The starting design was an antibody Fv set against the SMc04008-like domain-containing protein, with its heavy variable domain (VH) making most of the contact and its light variable domain (VL) touching one edge. All structures and binding outcomes described here came from computation, and none was measured in an experiment. Residues are numbered sequentially along each chain rather than by an antibody convention. Binder residues are marked VH or VL, and the others belong to the target.

Target sequence, possibly a single domain of the protein: MTNPIPEQSQTEIEAAAFRRLVQHLREHTEVQNLDLMNLAGFCRNCLSKWYRAEAGERGFELSDPDAREIIYGMPYEEWKSRYQKGPKQDHK

Starting design: VH: EVKLEESGGGLVQPGGSLKLSCAASGFTDDRVIMSWVRQTPDKRLELVAATMEIIDQTYYPDSVKGRFTISRDRAKNTLYLQMSSLKSEDTAMYYCTRLPLGPGRESGYWGQGTLVTVSA VL: DIVMTQSQKFMSTSVGDRVTVTCKASQNVRSVVAWYQQKPGQSPKGLIYSASNRYSGVPDRFIGSGSGTDFTLTISNVQSGDLAEYFCQQRLEFPYTFGAGTKLELK

Predicted complex (target, then binder):
């Protein structure tokens, strides 16, 4: 045993930490998805695909746009128009 | 096994159009850069189109922007390059390439190429 | 765009020799540089990624090094099959740009 916290509370903690991660990414729109991909091999769209897959495993069908909206807090097309820069986006 | 095979090259007049195809096998991961890279007769290599499906972005250098379009048919697992308003400077061997997007970046796959000749 | 300069277009060598191909970036590219080998009539083949890491199946005699702006590919104990053209590429920033190539020839 490596975690003394009961499983129900562990699940709630993990969910809260995930929501904190998502909120952090929403607040840091200067960090591009390409930057995240180059650094860590995943990005906001990866999180949406994971969310959609886990929902599907539990019998909930989400579309890609709906899953992306859950991660971004707005429609992905809107996020792209406001914040996403082209692949040649070298910034400090 | 990962394999890329290009086709659709040929002889075309200036101002003409061609559509290149790249049949891909063994690819299921969308965390890649799929690209067209050309090699001109002087052996210089130039990326002319790229697509990164995971972030829904494409890239074209100024030399071909507005004339070339990269696209993909997911059902056929095929990458395309639609070329229009062709110029003699576009004469080259065109390669389809695949590069992982993320840390490591260790594998890169190239097809055998398809020759495009633009001549009057 | 980041310019990758290979100052020597041709290099003469003999089987068994040690040769060093150089590549200089117009700005700091950290270590995000790849090397390719191209034999006549073939597509480029990857040799090195991240400046010094060999791709699977690449012989140990191919040695990449460098960081920042100055990079080298050293081929020890040159074999006849190593007589080819060699290209560097930076992968730090789009567009990923290539050097003009260095052709290794027999003396």

In CDR-H1, VH D30 formed a salt bridge with K49, and VH R31 lay against M37 and C46. CDR-H2 placed two isoleucines on the target's helices, with VH I54 against M37, C46 and K49 and VH I55 against N33 and L34. In CDR-H3, VH L101 and VH P103 covered L34, M37, L39 and A40. A target loop offered a second surface, where P87 met VH M52, VH Y59 and VL F94, and K88 met VL D1 and VL P95.

The first trial combined VH D56→E + VH G102→L. The aspartate, in CDR-H2, had formed a salt bridge with K80 while sitting near the like charge of E77, and the glycine, in CDR-H3, had only grazed M37 and N38. The prediction was a large loss in affinity. The variant had no reliable pose from which to read contacts. Both mutations added bulk, but this trial alone could not say which was responsible.

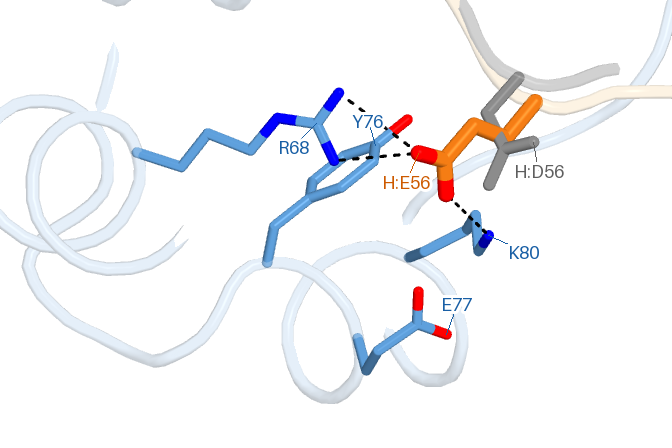
VH D56→E is shown with target R68, Y76, E77 and K80, with the old side chain gray, the new one orange and target residues blue, as in all the close-ups. The close-ups each come from a single predicted structure, whose polar contacts are dashed; some don't hold up in repeat predictions, and the text doesn't count them.

The second trial made VH G102→Q alone, putting a long polar side chain where the glycine had brushed M37 and N38. Predicted engagement with the target weakened. The glutamine reached G41, and VH M52 picked up L34, but VH P103 left L39 and A40, and the salt bridge from VL D1 to K88 disappeared. Glycine takes little room and permits unusual backbone angles, so replacing it may have pushed the loop out of position.

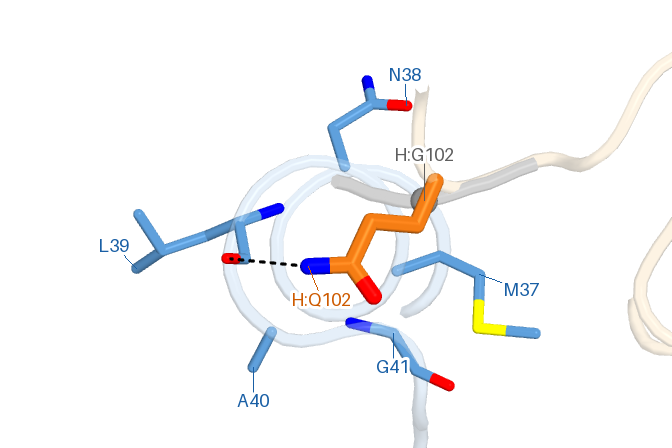
VH G102→Q is shown with target M37, N38, L39, A40 and G41.

The third trial was VH R105→Y, at a CDR-H3 position with no lasting target contact. Set against the running best, still the starting design, its predicted binding was about the same. The tyrosine found no steady partner either, which probably explains why trading a charge for a ring mattered so little. The arginine stayed.

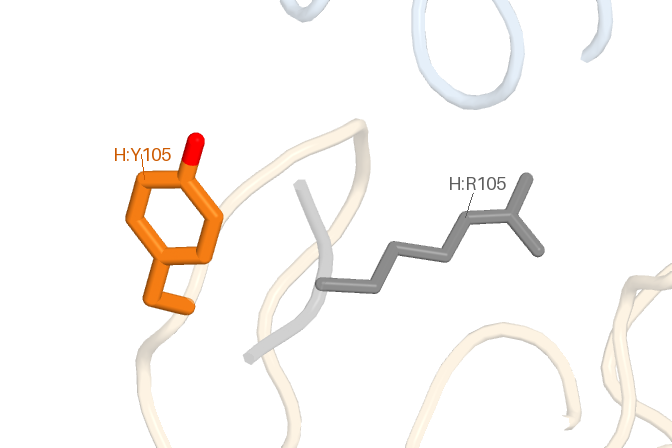
VH R105→Y is shown with the old binder laid onto the new pose and no target residue near enough to draw.

The fourth trial tested VH I55→T. This CDR-H2 isoleucine had rested on N33 and L34, and backbone hydrogen bonds had linked it to Y76 and Q84. The result read as a probable drop in affinity, and the variant could not be placed with confidence. Threonine keeps isoleucine's branched shape but is shorter and more polar, so it plausibly covered L34 less well.

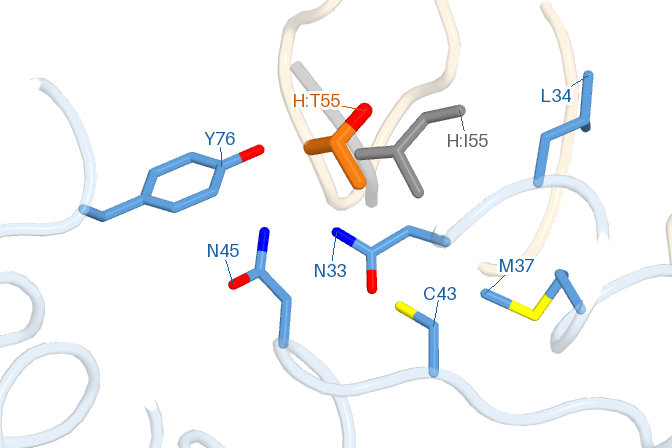
VH I55→T is shown with target N33, L34, M37, C43, N45 and Y76.

The fifth trial made VH G102→L by itself, at the glycine that skimmed M37 and N38. Modelled engagement fell sharply, and no dependable pose emerged. The leucine was therefore sufficient for a loss like that of the first trial, leaving the effect of VH D56→E unknown. With both a polar and a nonpolar replacement faring poorly, the likely issue was space or backbone shape.

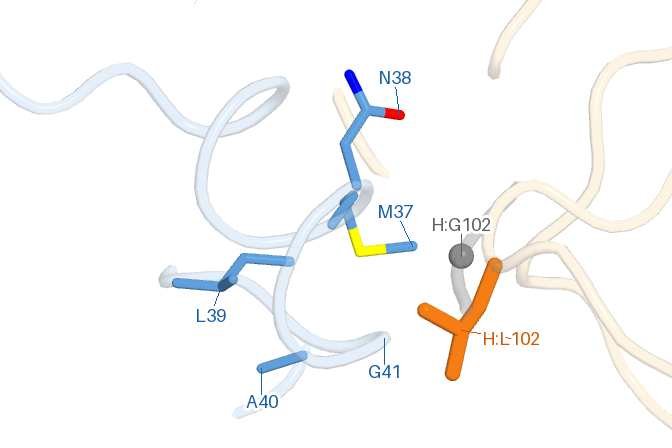
VH G102→L is shown with target M37, N38, L39, A40 and G41.

The sixth trial moved one residue back with VH L101→P, replacing a leucine that had lain against L34 and M37. Its predicted binding was inferior to that of the running best. The proline touched M37 and G41, while over in CDR-H2, VH I54 lost C46 and VH Q57 lost Q84 and K85. Proline restricts the backbone, and a reshaped CDR-H3 may have disturbed the seating of the neighboring loop.

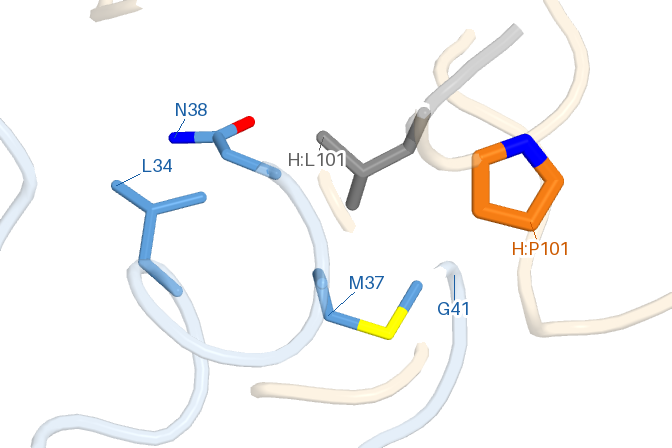
VH L101→P is shown with target L34, M37, N38 and G41.

The seventh trial tried VH L101→M at the same leucine over L34 and M37. The prediction was a gain in affinity, and this variant became the running best. The methionine kept only the M37 contact, but VH G102 now formed a backbone-to-backbone hydrogen bond with M37. A flexible, unbranched side chain may have let the loop settle against the helix in a way that neither leucine nor proline allowed.

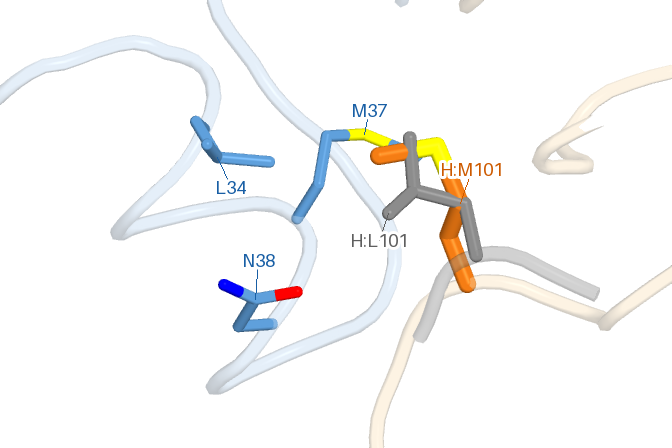
VH L101→M is shown with target L34, M37 and N38.

The eighth trial added VH I55→T + VH T58→N, both in CDR-H2. The isoleucine had contacted N33 and L34 and made a backbone hydrogen bond with Y76, whereas the threonine had scarcely reached P87. Predicted engagement dropped steeply, leaving no trustworthy pose. VH I55→T had already been unfavorable alone and probably contributed again, but the asparagine's share could not be separated out.

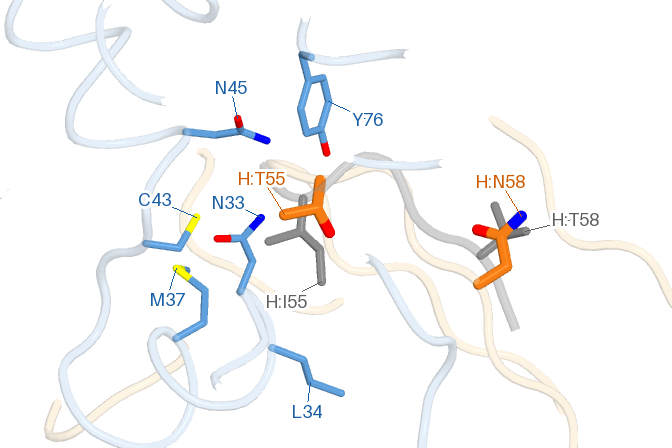
VH I55→T + VH T58→N is shown with target N33, L34, M37, C43, N45 and Y76.

The ninth trial was VH R31→Y + VH D56→Y. In the running best, the arginine had lain against M37 and C46 and hydrogen-bonded to the backbone of G41. The aspartate had touched Y76 and paired with K80, still close to E77. The variant's computed binding was superior, and both tyrosines were carried forward. VH Y31 kept M37 and C46 and hydrogen-bonded to W50. VH Y56 lay against Y76, hydrogen-bonded to R68 and made a backbone hydrogen bond with K80. Elsewhere, VH Y59 lost K88 and VL F94 lost L34. Tyrosine offers a broad ring with a polar tip, which seems suited to these mixed surfaces, and removing the aspartate may have eased repulsion from E77. Neither mutation was tested alone, so the credit belongs to the pair.

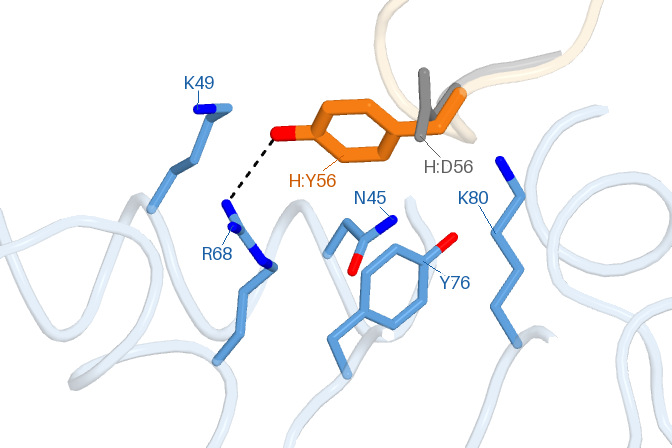
VH D56→Y is shown with target N45, K49, R68, Y76 and K80.

The tenth trial made VH Q57→E in CDR-H2, where the glutamine had rested on Q84 and hydrogen-bonded to the backbone of K85. Affinity was predicted to rise, and the variant became the running best. The glutamate formed a salt bridge with K80, hydrogen-bonded to Q84 and touched P87. The two side chains are almost the same shape, so charge was the likely cause. K80 had lost its acidic partner in the previous trial and now had one again.

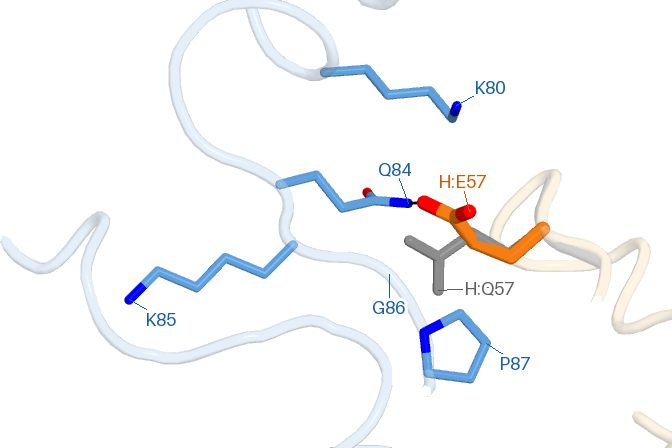
VH Q57→E is shown with target K80, Q84, K85, G86 and P87.

The eleventh trial paired VH I55→S + VL Y96→F. The isoleucine had held its contacts with N33, L34, Y76 and Q84, and the tyrosine, in CDR-L3, had only brushed N38. Modelled engagement weakened greatly. The pose shifted, leaving the serine in faint contact with N45, R68 and Y76 and the phenylalanine against L34. VH I54 lost M37 and its backbone hydrogen bond to N45, and VH M52 lost P87. New salt bridges from VH D30 to K49 and from VL R30 to D35 did not compensate. Shrinking VH I55 may have unseated CDR-H2, consistent with the threonine trials, though the VL mutation could also have contributed.

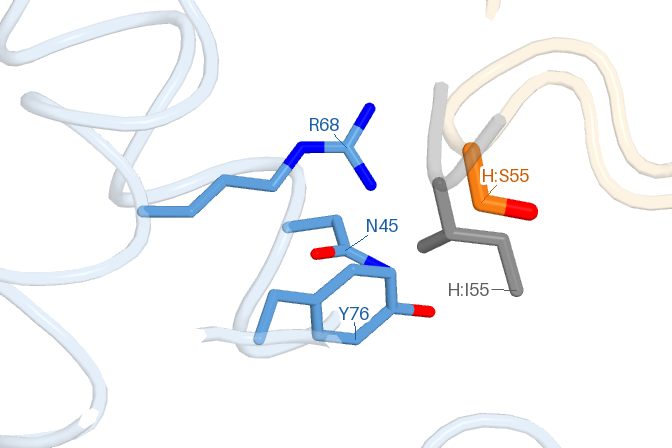
VH I55→S is shown with target N45, R68 and Y76, with the old binder laid onto the new pose.

The twelfth trial was VH T58→D, at the threonine on the fringe of P87. Its predicted binding was indistinguishable from that of the running best, so it was not kept. A backbone hydrogen bond to Q89 appeared, as did the salt bridge between VH D30 and K49. These added contacts do not explain the unchanged outcome, although exposed polar contacts often gain little over contact with water.

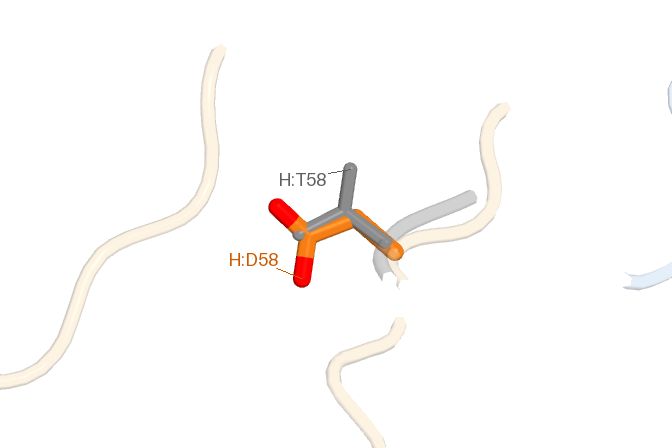
VH T58→D is shown with no target residue close enough to draw.

The thirteenth trial made VL R30→K in CDR-L1, where the arginine had no persistent target contact. The prediction was no real difference in affinity, and the arginine was retained. The lysine also lacked a steady partner, so a swap that preserved the charge presumably left the interface undisturbed.

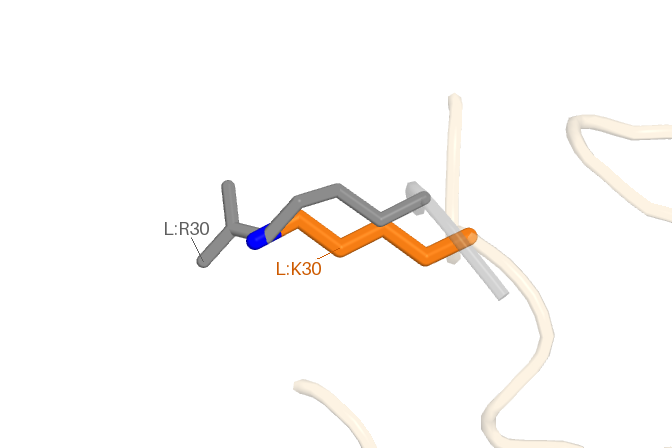
VL R30→K is shown with no target residue within drawing range.

The fourteenth trial combined VH E57→M + VH T58→L. The glutamate had engaged K80, Q84 and P87, while the threonine had just skimmed P87. Predicted engagement declined markedly. The methionine turned to L34, and the leucine touched Q89 and made a backbone-to-backbone hydrogen bond with P87. Despite some new contacts at M37 and N38, the hydrogen bonds from VH Y31 to W50 and from VH Y56 to K80 were lost, as was the contact of VH M52 with P87. Giving up the K80 salt bridge is a plausible cause, but the leucine's effect was not isolated.

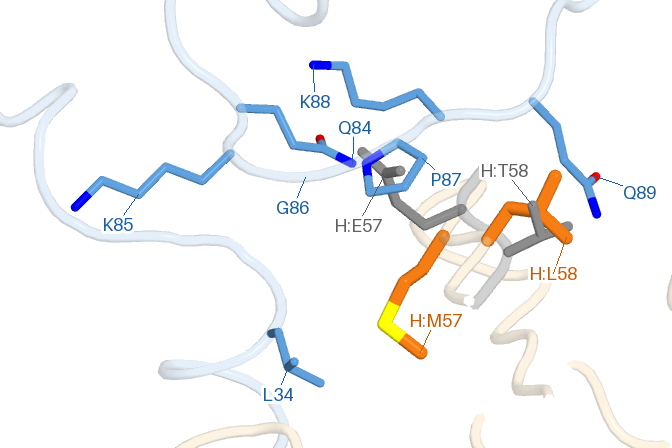
VH E57→M + VH T58→L is shown with target L34, Q84, K85, G86, P87, K88 and Q89.

The fifteenth trial tested VL Y96→L, replacing the CDR-L3 tyrosine that had made only glancing contact with N38. Against the running best, its computed binding was far inferior. The leucine had no steady target contact. VH I55 lost L34 and VH M52 moved from P87 to M37, while VH M101 gained N38 and VL R30 paired with D35. The tyrosine's slight contact cannot explain so large a loss. This position usually lies where VL meets VH, so the tyrosine may have supported the VH loops, a role that could also have mattered in the eleventh trial.

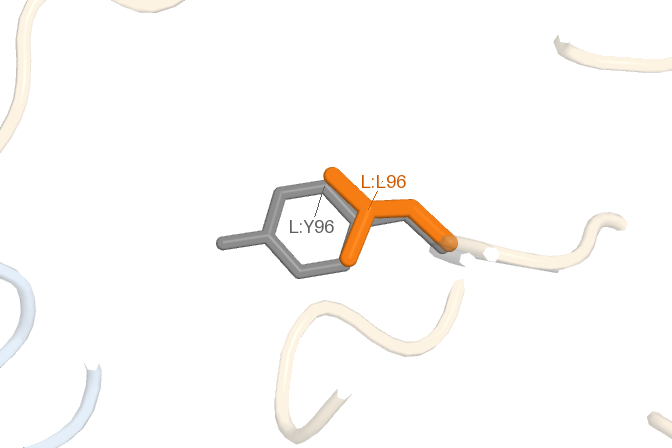
VL Y96→L is shown with the old binder laid onto the new pose and no target residue near enough to draw.

The best design overall came from the tenth trial and carried VH R31→Y + VH D56→Y + VH Q57→E + VH L101→M. Its predicted binding was far better than that of the starting design, and its interface was modelled with confidence.

Final design: VH: EVKLEESGGGLVQPGGSLKLSCAASGFTDDYVIMSWVRQTPDKRLELVAATMEIIYETYYPDSVKGRFTISRDRAKNTLYLQMSSLKSEDTAMYYCTRLPMGPGRESGYWGQGTLVTVSA VL: DIVMTQSQKFMSTSVGDRVTVTCKASQNVRSVVAWYQQKPGQSPKGLIYSASNRYSGVPDRFIGSGSGTDFTLTISNVQSGDLAEYFCQQRLEFPYTFGAGTKLELK

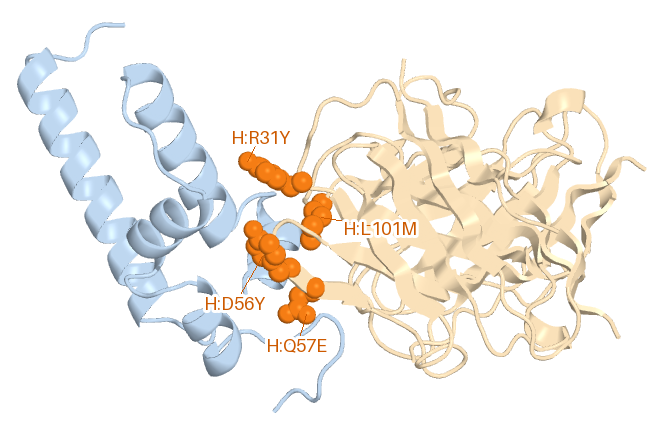
The whole final complex is shown with the target pale blue, the binder pale orange and the side chains that differ from the start as orange spheres.

For this target, the predictions favor nonpolar cover over the helical surface around L34, M37 and C46. That cover comes from isoleucines at VH 54 and 55 and a flexible methionine at VH 101, followed by a glycine at VH 102 whose backbone can reach M37 and a proline at VH 103 over L39 and A40. They favor tyrosines at VH 31 and 56, taken as a pair, with rings against M37, C46 and Y76 and hydrogen bonds to W50 and R68. They also favor a glutamate at VH 57 to meet K80 and Q84, and the best design keeps VH M52, VH Y59 and VL F94 gathered around P87.

The predictions argue against a small polar residue at VH 55, proline at VH 101, a bulky side chain at VH 102, nonpolar replacements at VH 57 and 58 together, and leucine in place of VL Y96. The swaps tried at VH 105 and VL 30, and aspartate at VH 58, made little predicted difference. A faint contact does not make a position safe to change, since VH G102 and VL Y96 both began with one and replacing either with leucine brought a large predicted loss.